The binder in this tutorial covers a surface of helices and a connecting loop on a MerR family transcriptional regulator from Pseudomonadota, a patch where aromatic and aliphatic side chains lie among polar and charged ones. The target sequence may represent just one domain of the protein.

Target: MVQSQDLNFTISKLAAHCGVGVETVRFYQRNELLEIPQAQQGATRRYGQAHVERLQFIKKAQLAGFTLREIKQLIALDSTEERSQVLALAQERLQDIERKIIDLHDARDALSQLVNACQTGHAGPCPIIESFETSSSKNKVV

Starting design, a 79-residue minibinder: SSSSESERARLLGADEEHLELIDRFLARLADVARSQGREAATEAYFAIMDEHGDDFTLAEIDYFFDRFADEMDAIFSGQ

Computed backbone of the complex, before any changes:
């Protein structure tokens, strides 16, 4: 109806604007993460800035690794009186992220050592297979 | 699997057990698609998401959806 600051997208334009597929938008609607606007009589459903902002929120929650259940909880949570519940969800997610970062760093370090060994090594068996023995060399079997 | 999508999902907190479960769902959906067609597979996909989706992260859901779309395209478009 109005200028670009008063957006009036079809679902396809909303999805393209937000960098997601149309089926992703419909999935969010099916799960009540994004409201379905009322259609005017005989008109196509129209989406505005509030829908763009909600999709941007959902994308940020995706980057933080929240589950669908957690995102539903975040959206349903009310005013500042619910802040401790939001904080608890965010803290748990942050701990999971930190654990995965540590695991990724360990994997990168292990692979880097194998690549370096292959680059500087001699003719003979690839040391990548030999590195598996390092993780088991401490007599894990009784 | 789509290595770039699975790597992104893992970086965003995807659980390996959940990715393995999703891969099993994808195999079942491919069988439904081949035997009963794209519409039946699409309905089965949504039924799985209705039952299990709340326990997945959005990264896992994006992985599942992207992989499902790729599988449907491969089955019905690739001839």
């Amino acid at each position: 109806m109005v200028q670009s600051q008063d957006l009036n997208f079809t679902i396809s334009k909303l999805a393209a604007h937000c960098g997601v597929g149309v089926e992703t938008v419909r999935f969010y609607q099916r799960n009540e993460l994004l409201e379905i606007p009322q259609a005017q009589q005989g008109a196509t459903r129209r989406y505005g800035q509030a829908h763009v902002e909600r999709l941007q929120f959902i994308k940020k929650a995706q980057l933080a690794g929240f589950t669908l259940r957690e995102i539903k909880q975040l959206i349903a949570l009310d005013s500042t009186e619910e802040r401790s519940q939001v904080l608890a969800l965010a803290q748990e997610r942050l701990q999971d992220i930190e654990r995965k970062i540590i695991d990724l760093h360990d994997a990168r370090d292990a692979l880097s050592q194998l690549v370096n060994a292959c680059q500087t090594g001699h003719a003979g068996p690839c040391p990548i297979i030999e590195s598996f023995e390092t993780s088991s060399s401490k007599n894990k079997v009784v | 699997s789509s290595s770039s999508e699975s790597e992104r999902a893992r970086l965003l907190g995807a659980d390996e057990e959940h990715l393995e479960l999703i891969d099993r769902f994808l195999a079942r959906l491919a069988d439904v698609a081949r035997s009963q067609g794209r519409e039946a597979a699409t309905e089965a996909y949504f039924a799985i998401m209705d039952e299990h989706g709340d326990d997945f992260t959005l990264a896992e859901i994006d992985y599942f959806f992207d992989r499902f779309a790729d599988e449907m395209d491969a089955i019905f478009s690739g001839q």

All structures and outcomes here are computed, and none has been checked by experiment. Each step edits the incumbent, the best design so far, and is judged against it. Edits always refer to the binder.

## Step 1: L12P

The starting design has no dependable pose on the target, so its residues have no known partners. What does proline do in place of L12, in the binder's first helix?

Result: The variant runs about level with the incumbent in silico and is not kept. Proline usually disturbs a helix, but with neither design firmly placed there may be little to lose.

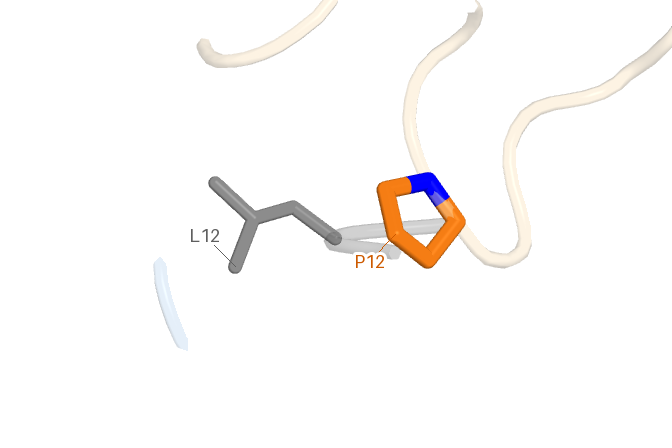
L12P, with the old binder laid onto the new pose and no target residue near enough to draw; close-ups show old side chains in gray, new ones in orange and target residues in blue. Here and below, any dashes link polar atoms that lie close in one sampled model; the text counts only contacts that most of the models share.

## Step 2: D55S

Binder D55, in the third helix, has no established contact. What happens when it becomes a small, neutral serine?

Result: Serine underperforms in silico, and the pose stays uncertain. The negative charge may be useful, though no contact here shows why.

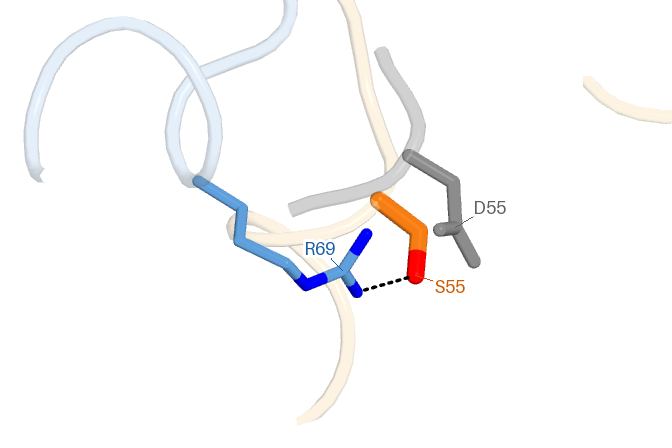
D55S, shown with target R69.

## Step 3: G13D

Binder G13 lies in a loop, its partners unknown. Does it matter if this flexible residue gains an acidic side chain?

Result: The computed standing hardly moves, and the incumbent stays. The variant likewise finds no reliable placement.

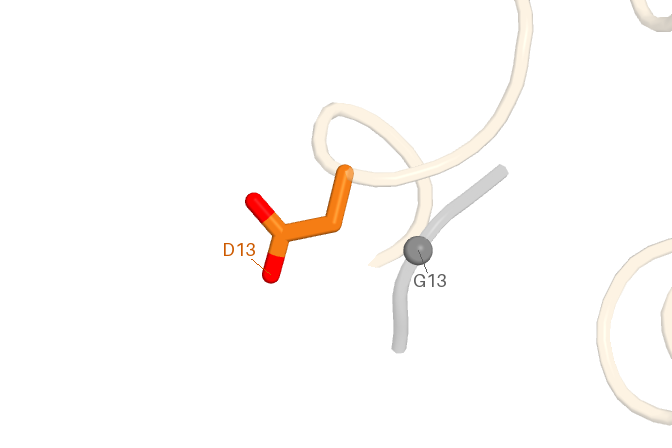
G13D, with the old binder laid onto the new pose and no target residue within drawing range.

## Step 4: D54Y+I61L

Neither D54 in the binder's third helix nor I61 in its fourth has a known partner. How does an acid-to-aromatic swap fare alongside a reshaped hydrophobic side chain?

Result: Together they underperform in silico. Docking remains unresolved, and the loss cannot be assigned to either edit.

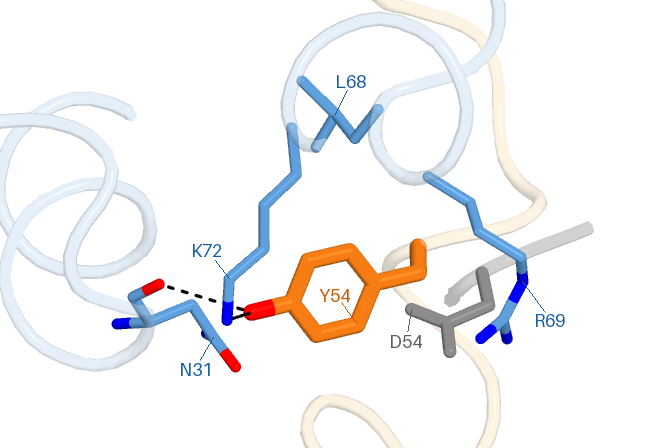
D54Y, shown with target N31, L68, R69 and K72.

## Step 5: L11Q+L58E

These leucines, in the binder's first and fourth helices, have no assigned contacts. What follows from making both polar?

Result: In silico, the pair underperforms, again without a trustworthy pose. Losing hydrophobic surface could harm either the fold or the interface.

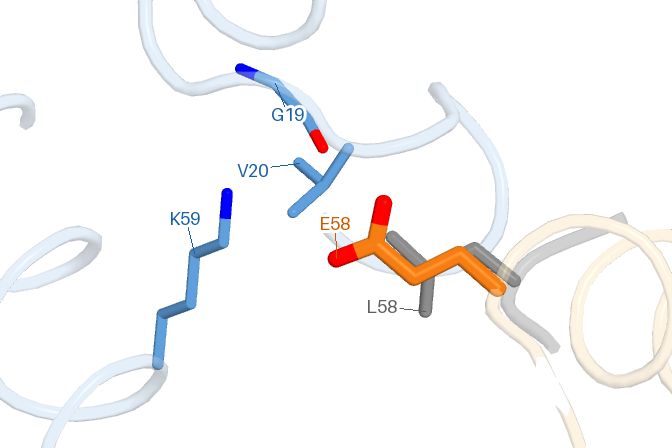
L58E, with the old binder laid onto the new pose, shown with target G19, V20 and K59.

## Step 6: D62P

Binder D62 sits within the fourth helix, with no partner yet defined. How does proline fare here?

Result: It underperforms in silico and leaves the placement unsettled. Proline removes both a charge and a backbone hydrogen-bond donor, and either loss could matter.

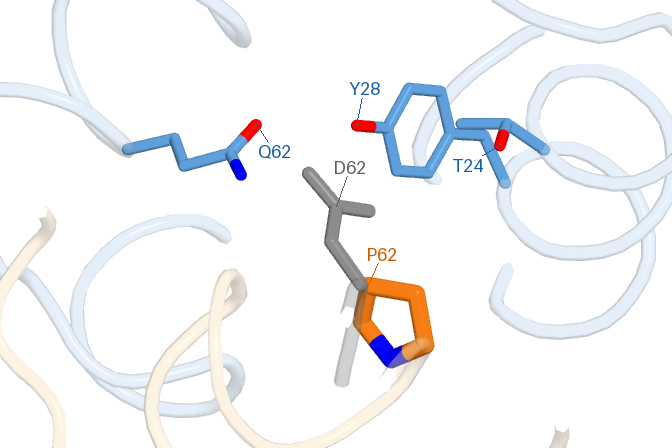
D62P, shown with target T24, Y28 and Q62.

## Step 7: M49V+L58Y

Binder M49, in the third helix, lacks known contacts, as does L58. What comes of shortening the first to valine and enlarging the second to tyrosine?

Result: The combination underperforms in silico. No credible pose emerges to explain why or to separate the edits.

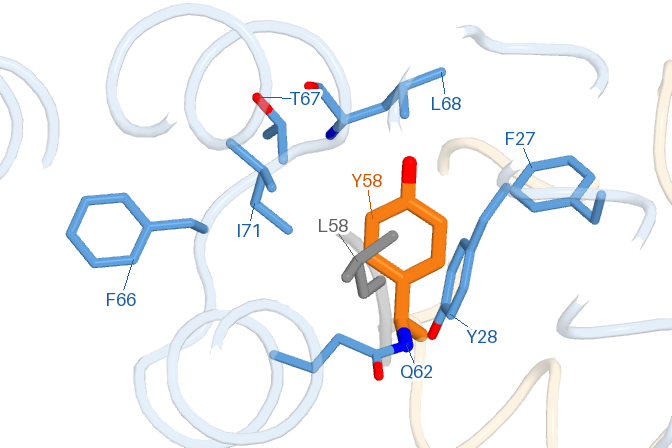
L58Y, shown with target residues including F27, Y28, Q62, L68 and I71.

## Step 8: F46Q+M49L

Binder F46 and M49 are about a turn apart in the third helix, neither with a defined partner. What if the ring becomes a polar glutamine and the methionine a leucine?

Result: This pair outperforms in silico and becomes the incumbent, now with a well-defined pose. Binder Q46 lies against target R30, and binder L49 against target F27. Glutamine plausibly suits a charged neighbour, and leucine an aromatic face, but the two edits share the credit.

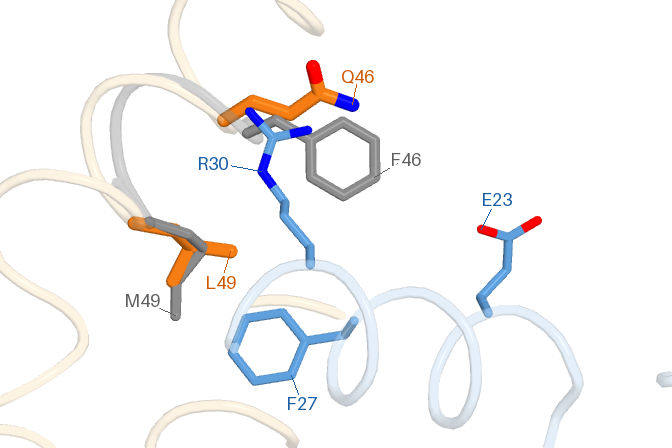
F46Q+M49L, shown with target E23, F27 and R30.

## Step 9: L58I

In the new incumbent, binder L58 nestles against target Y28, Q62 and I71. Can its isomer, isoleucine, do the same job?

Result: Isoleucine underperforms by a wide margin in silico, and the pose becomes unreliable. Hydrophobicity alone seems insufficient: branching next to the backbone may fit this site poorly, and it is also less favourable in a helix.

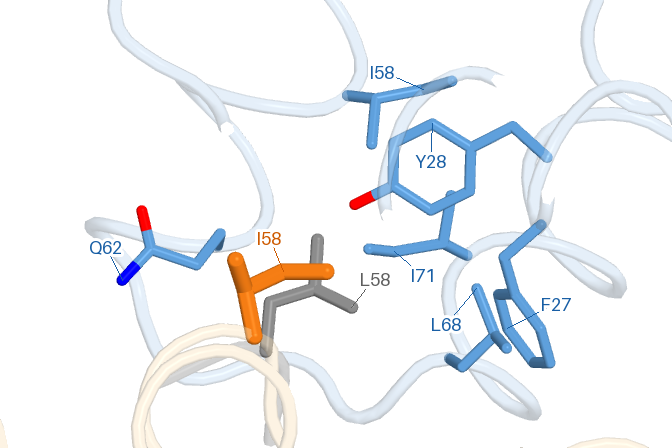
L58I, shown with target F27, Y28, I58, Q62, L68 and I71.

## Step 10: Q46D

Binder Q46 rests against target R30. How does a short, negatively charged aspartate compare beside that arginine?

Result: Despite the complementary charge, the edit underperforms in silico and the placement turns doubtful. Aspartate may lack the reach to lie along R30, and it is a poorer helix former.

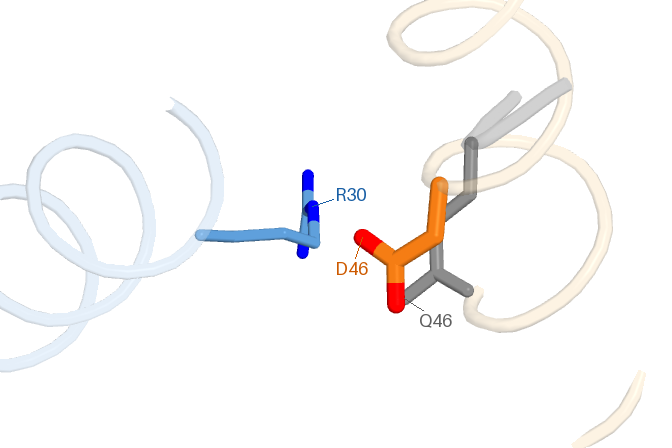
Q46D, shown with target R30.

## Step 11: T57L

Binder T57, in the loop before the fourth helix, contacts the target's loop at G65, F66 and T67. What does a larger, nonpolar leucine do here?

Result: Leucine underperforms in silico, with no secure pose. Threonine's compact shape may fit better, and its hydroxyl could cap the helix that follows.

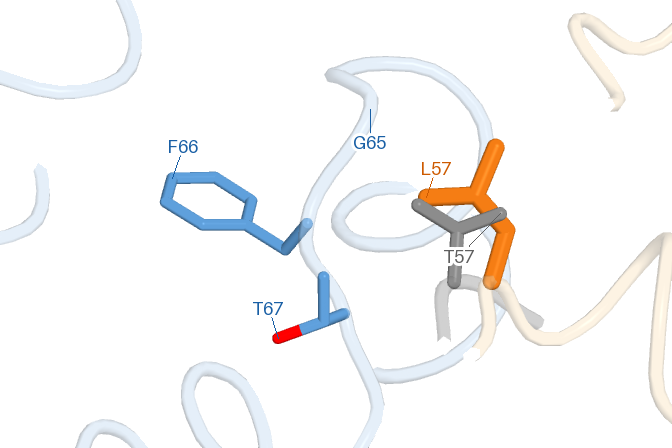
T57L, shown with target G65, F66 and T67.

## Step 12: G53P

Binder G53, late in the third helix, only grazes target L68. What is the effect of replacing the most flexible residue with the most rigid?

Result: The variant underperforms heavily in silico and can no longer be placed reliably. So faint a contact hardly explains this; proline may distort the helix or take up room that glycine leaves free.

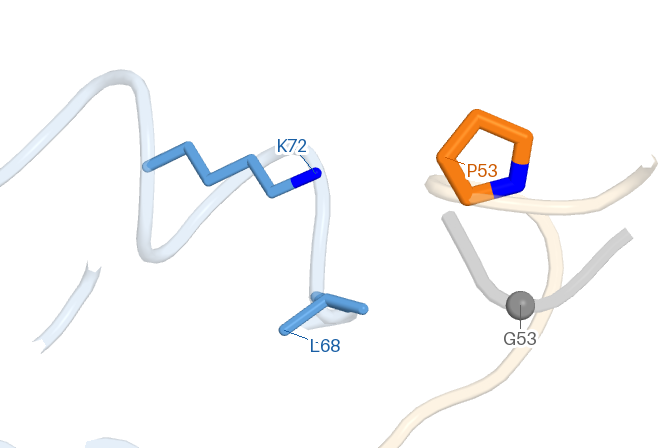
G53P, with the variant laid onto the earlier design's pose, shown with target L68 and K72.

## Step 13: T57G

Binder T57 still lies along target G65, F66 and T67. What if its side chain is removed altogether?

Result: In silico, glycine underperforms severely, and confidence in the pose is lost. With leucine also falling short, the position appears to need threonine's particular size or hydroxyl.

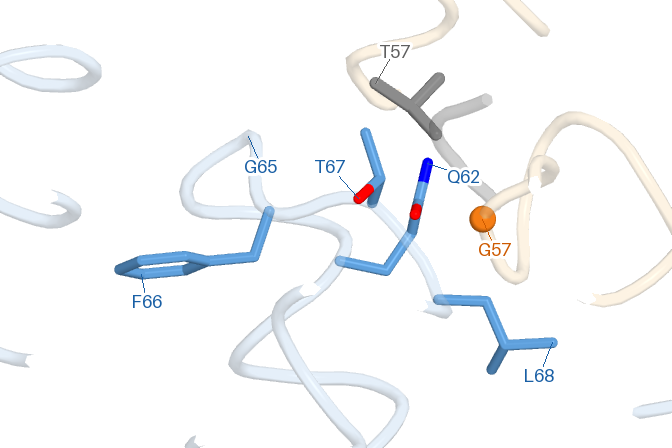
T57G, shown with target Q62, G65, F66, T67 and L68.

## Step 14: Q46A

Alanine is small, neutral and comfortable in helices. Can it stand in for binder Q46 against target R30?

Result: Alanine underperforms in silico, leaving the docking uncertain. Helix preference therefore cannot be the whole story. Both shorter replacements lose ground, which suggests that glutamine's length and amide matter.

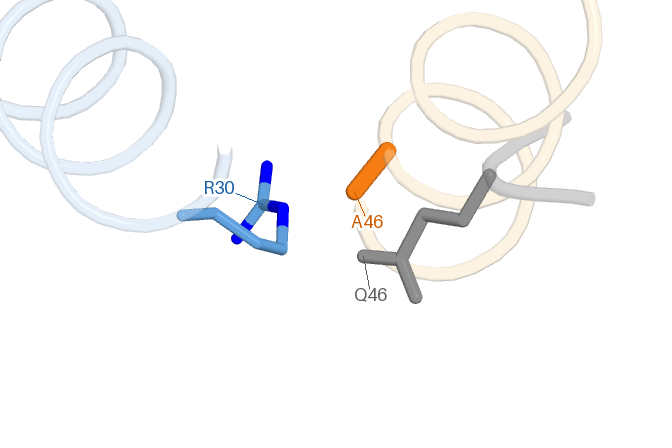
Q46A, shown with target R30.

## Step 15: G13Q+L58Y

Binder G13 makes a backbone hydrogen bond to target K100, while binder L58 meets target Y28, Q62 and I71. How does the design respond when both grow?

Result: It underperforms sharply in silico and has no dependable pose. Tyrosine may crowd the leucine's site, consistent with the sensitivity seen for L58I, but glutamine could also disturb the glycine loop.

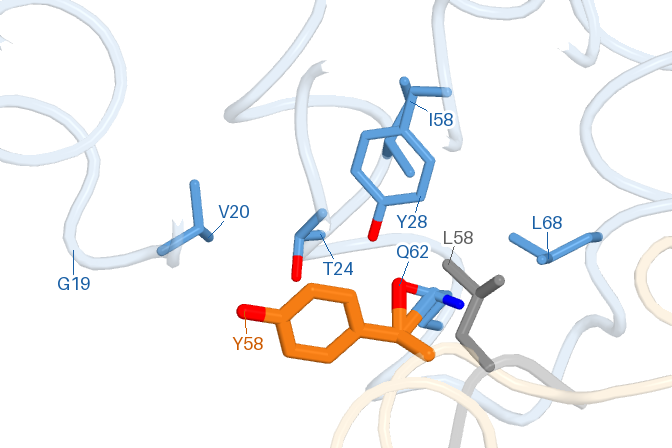
L58Y, shown with target residues including T24, Y28, I58, Q62 and L68.

## Step 16: D66N

Binder D66, in the fourth helix, makes no lasting contact with the target. Does neutralising it change anything?

Result: The two designs are about even in silico, so the incumbent stays. N66 finds no regular partner either. Elsewhere, the hydrogen bond from binder D62 to target Q62 disappears, at no evident overall cost.

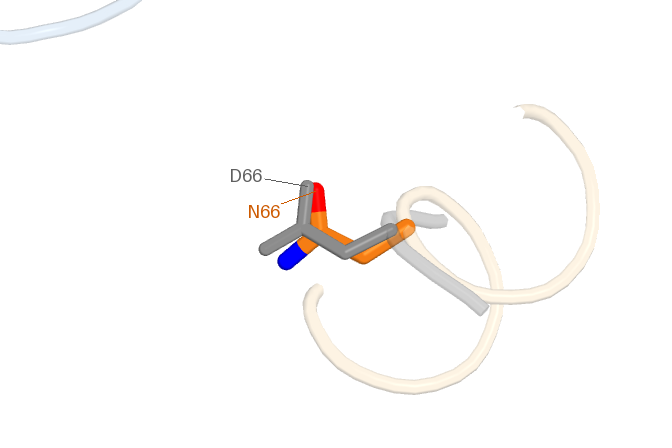
D66N, with no target residue close enough to draw.

## Step 17: F65M

Binder F65, also in the fourth helix, leans on target E23. What happens when its rigid ring gives way to a flexible methionine?

Result: Methionine outperforms in silico, and F65M joins the incumbent. Binder M65 keeps the contact with target E23 and also reaches T24 and F27. Its pliable chain probably follows this surface more closely than a flat ring can.

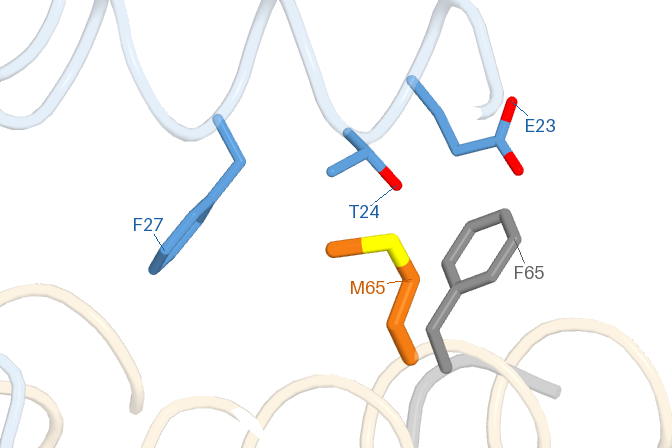
F65M, shown with target E23, T24 and F27.

## Step 18: L12F+G53Y

Binder L12 brushes target Q62 and L63, and binder G53 is only lightly in contact with target L68. What do aromatic rings at both positions bring?

Result: The double edit underperforms greatly in silico, and the pose is no longer trustworthy. Crowding at position 53 would fit the earlier proline result, although L12F may contribute too.

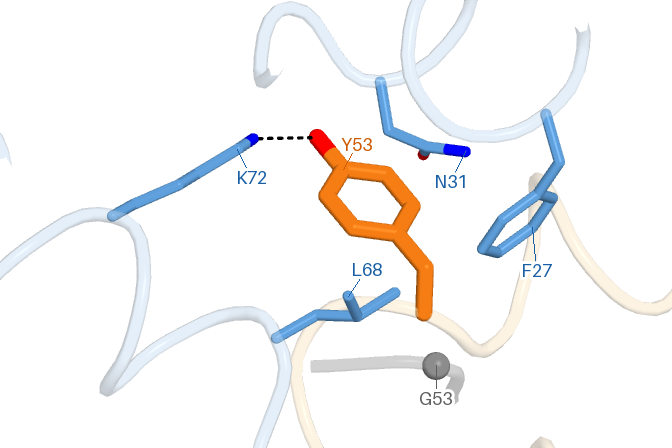
G53Y, shown with target F27, N31, L68 and K72.

## Step 19: A59D

Binder A59, near the start of the fourth helix, just skims target Q62. How does aspartate fare in its place?

Result: Aspartate outperforms by a large margin in silico and is kept. Binder D59 hydrogen-bonds to target Q62, while binder T57 gives up its contact with target G65. The new bond likely drives the gain, and a negative charge near a helix's amino end may also steady it.

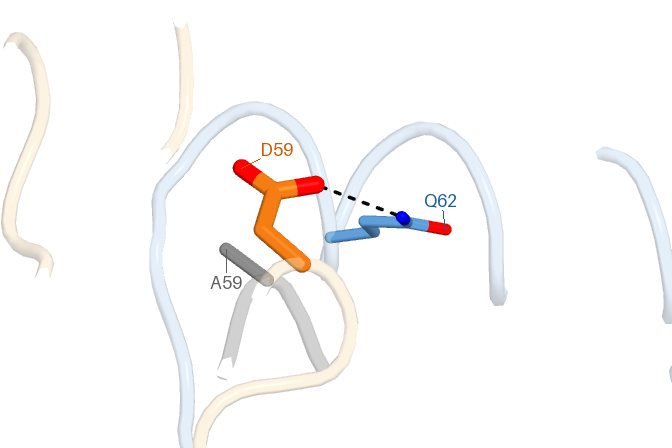
A59D, shown with target Q62.

## The final design

The best design overall carries F46Q+M49L+F65M+A59D. It far outperforms the start in silico, and its interface is predicted with confidence.

Final sequence: SSSSESERARLLGADEEHLELIDRFLARLADVARSQGREAATEAYQAILDEHGDDFTLDEIDYFMDRFADEMDAIFSGQ

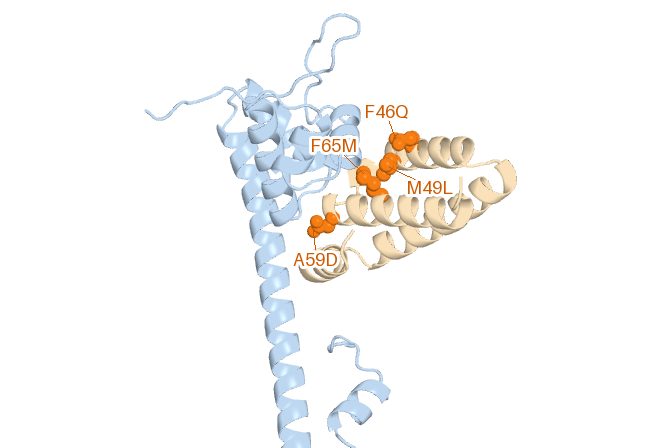
The whole final complex, with the target in pale blue, the binder in pale orange and side chains that differ from the start as orange spheres.

## What this target wants

The predictions favor a centre of aliphatic side chains from the binder's third and fourth helices. Binder L49, I61 and M65 gather around target F27, with I61 also meeting target L68 and M65 reaching target E23 and T24. Binder L58 fits among target Y28, Q62, L68 and I71.

Around this centre, the models favor polar partners. Binder Q46 hydrogen-bonds to target R30, and binder D59 and D62 to target Q62. Salt bridges join binder D50, D54 and D55 to target R30, K72 and R69, respectively. The backbones of binder D54 and F56 also bond to those of target R69 and L68. Several of these contacts were never tested individually.

On the binder, the predictions favor keeping leucine at 58, threonine at 57 and glycine at 53, with glutamine rather than a shorter residue at 46, methionine rather than phenylalanine at 65, and aspartate rather than alanine at 59. They argue against serine at 55, proline at 53 or 62, and even the modest change to isoleucine at 58. Tyrosine at 53, 54 or 58 also looks unpromising, though it was only tried alongside other edits.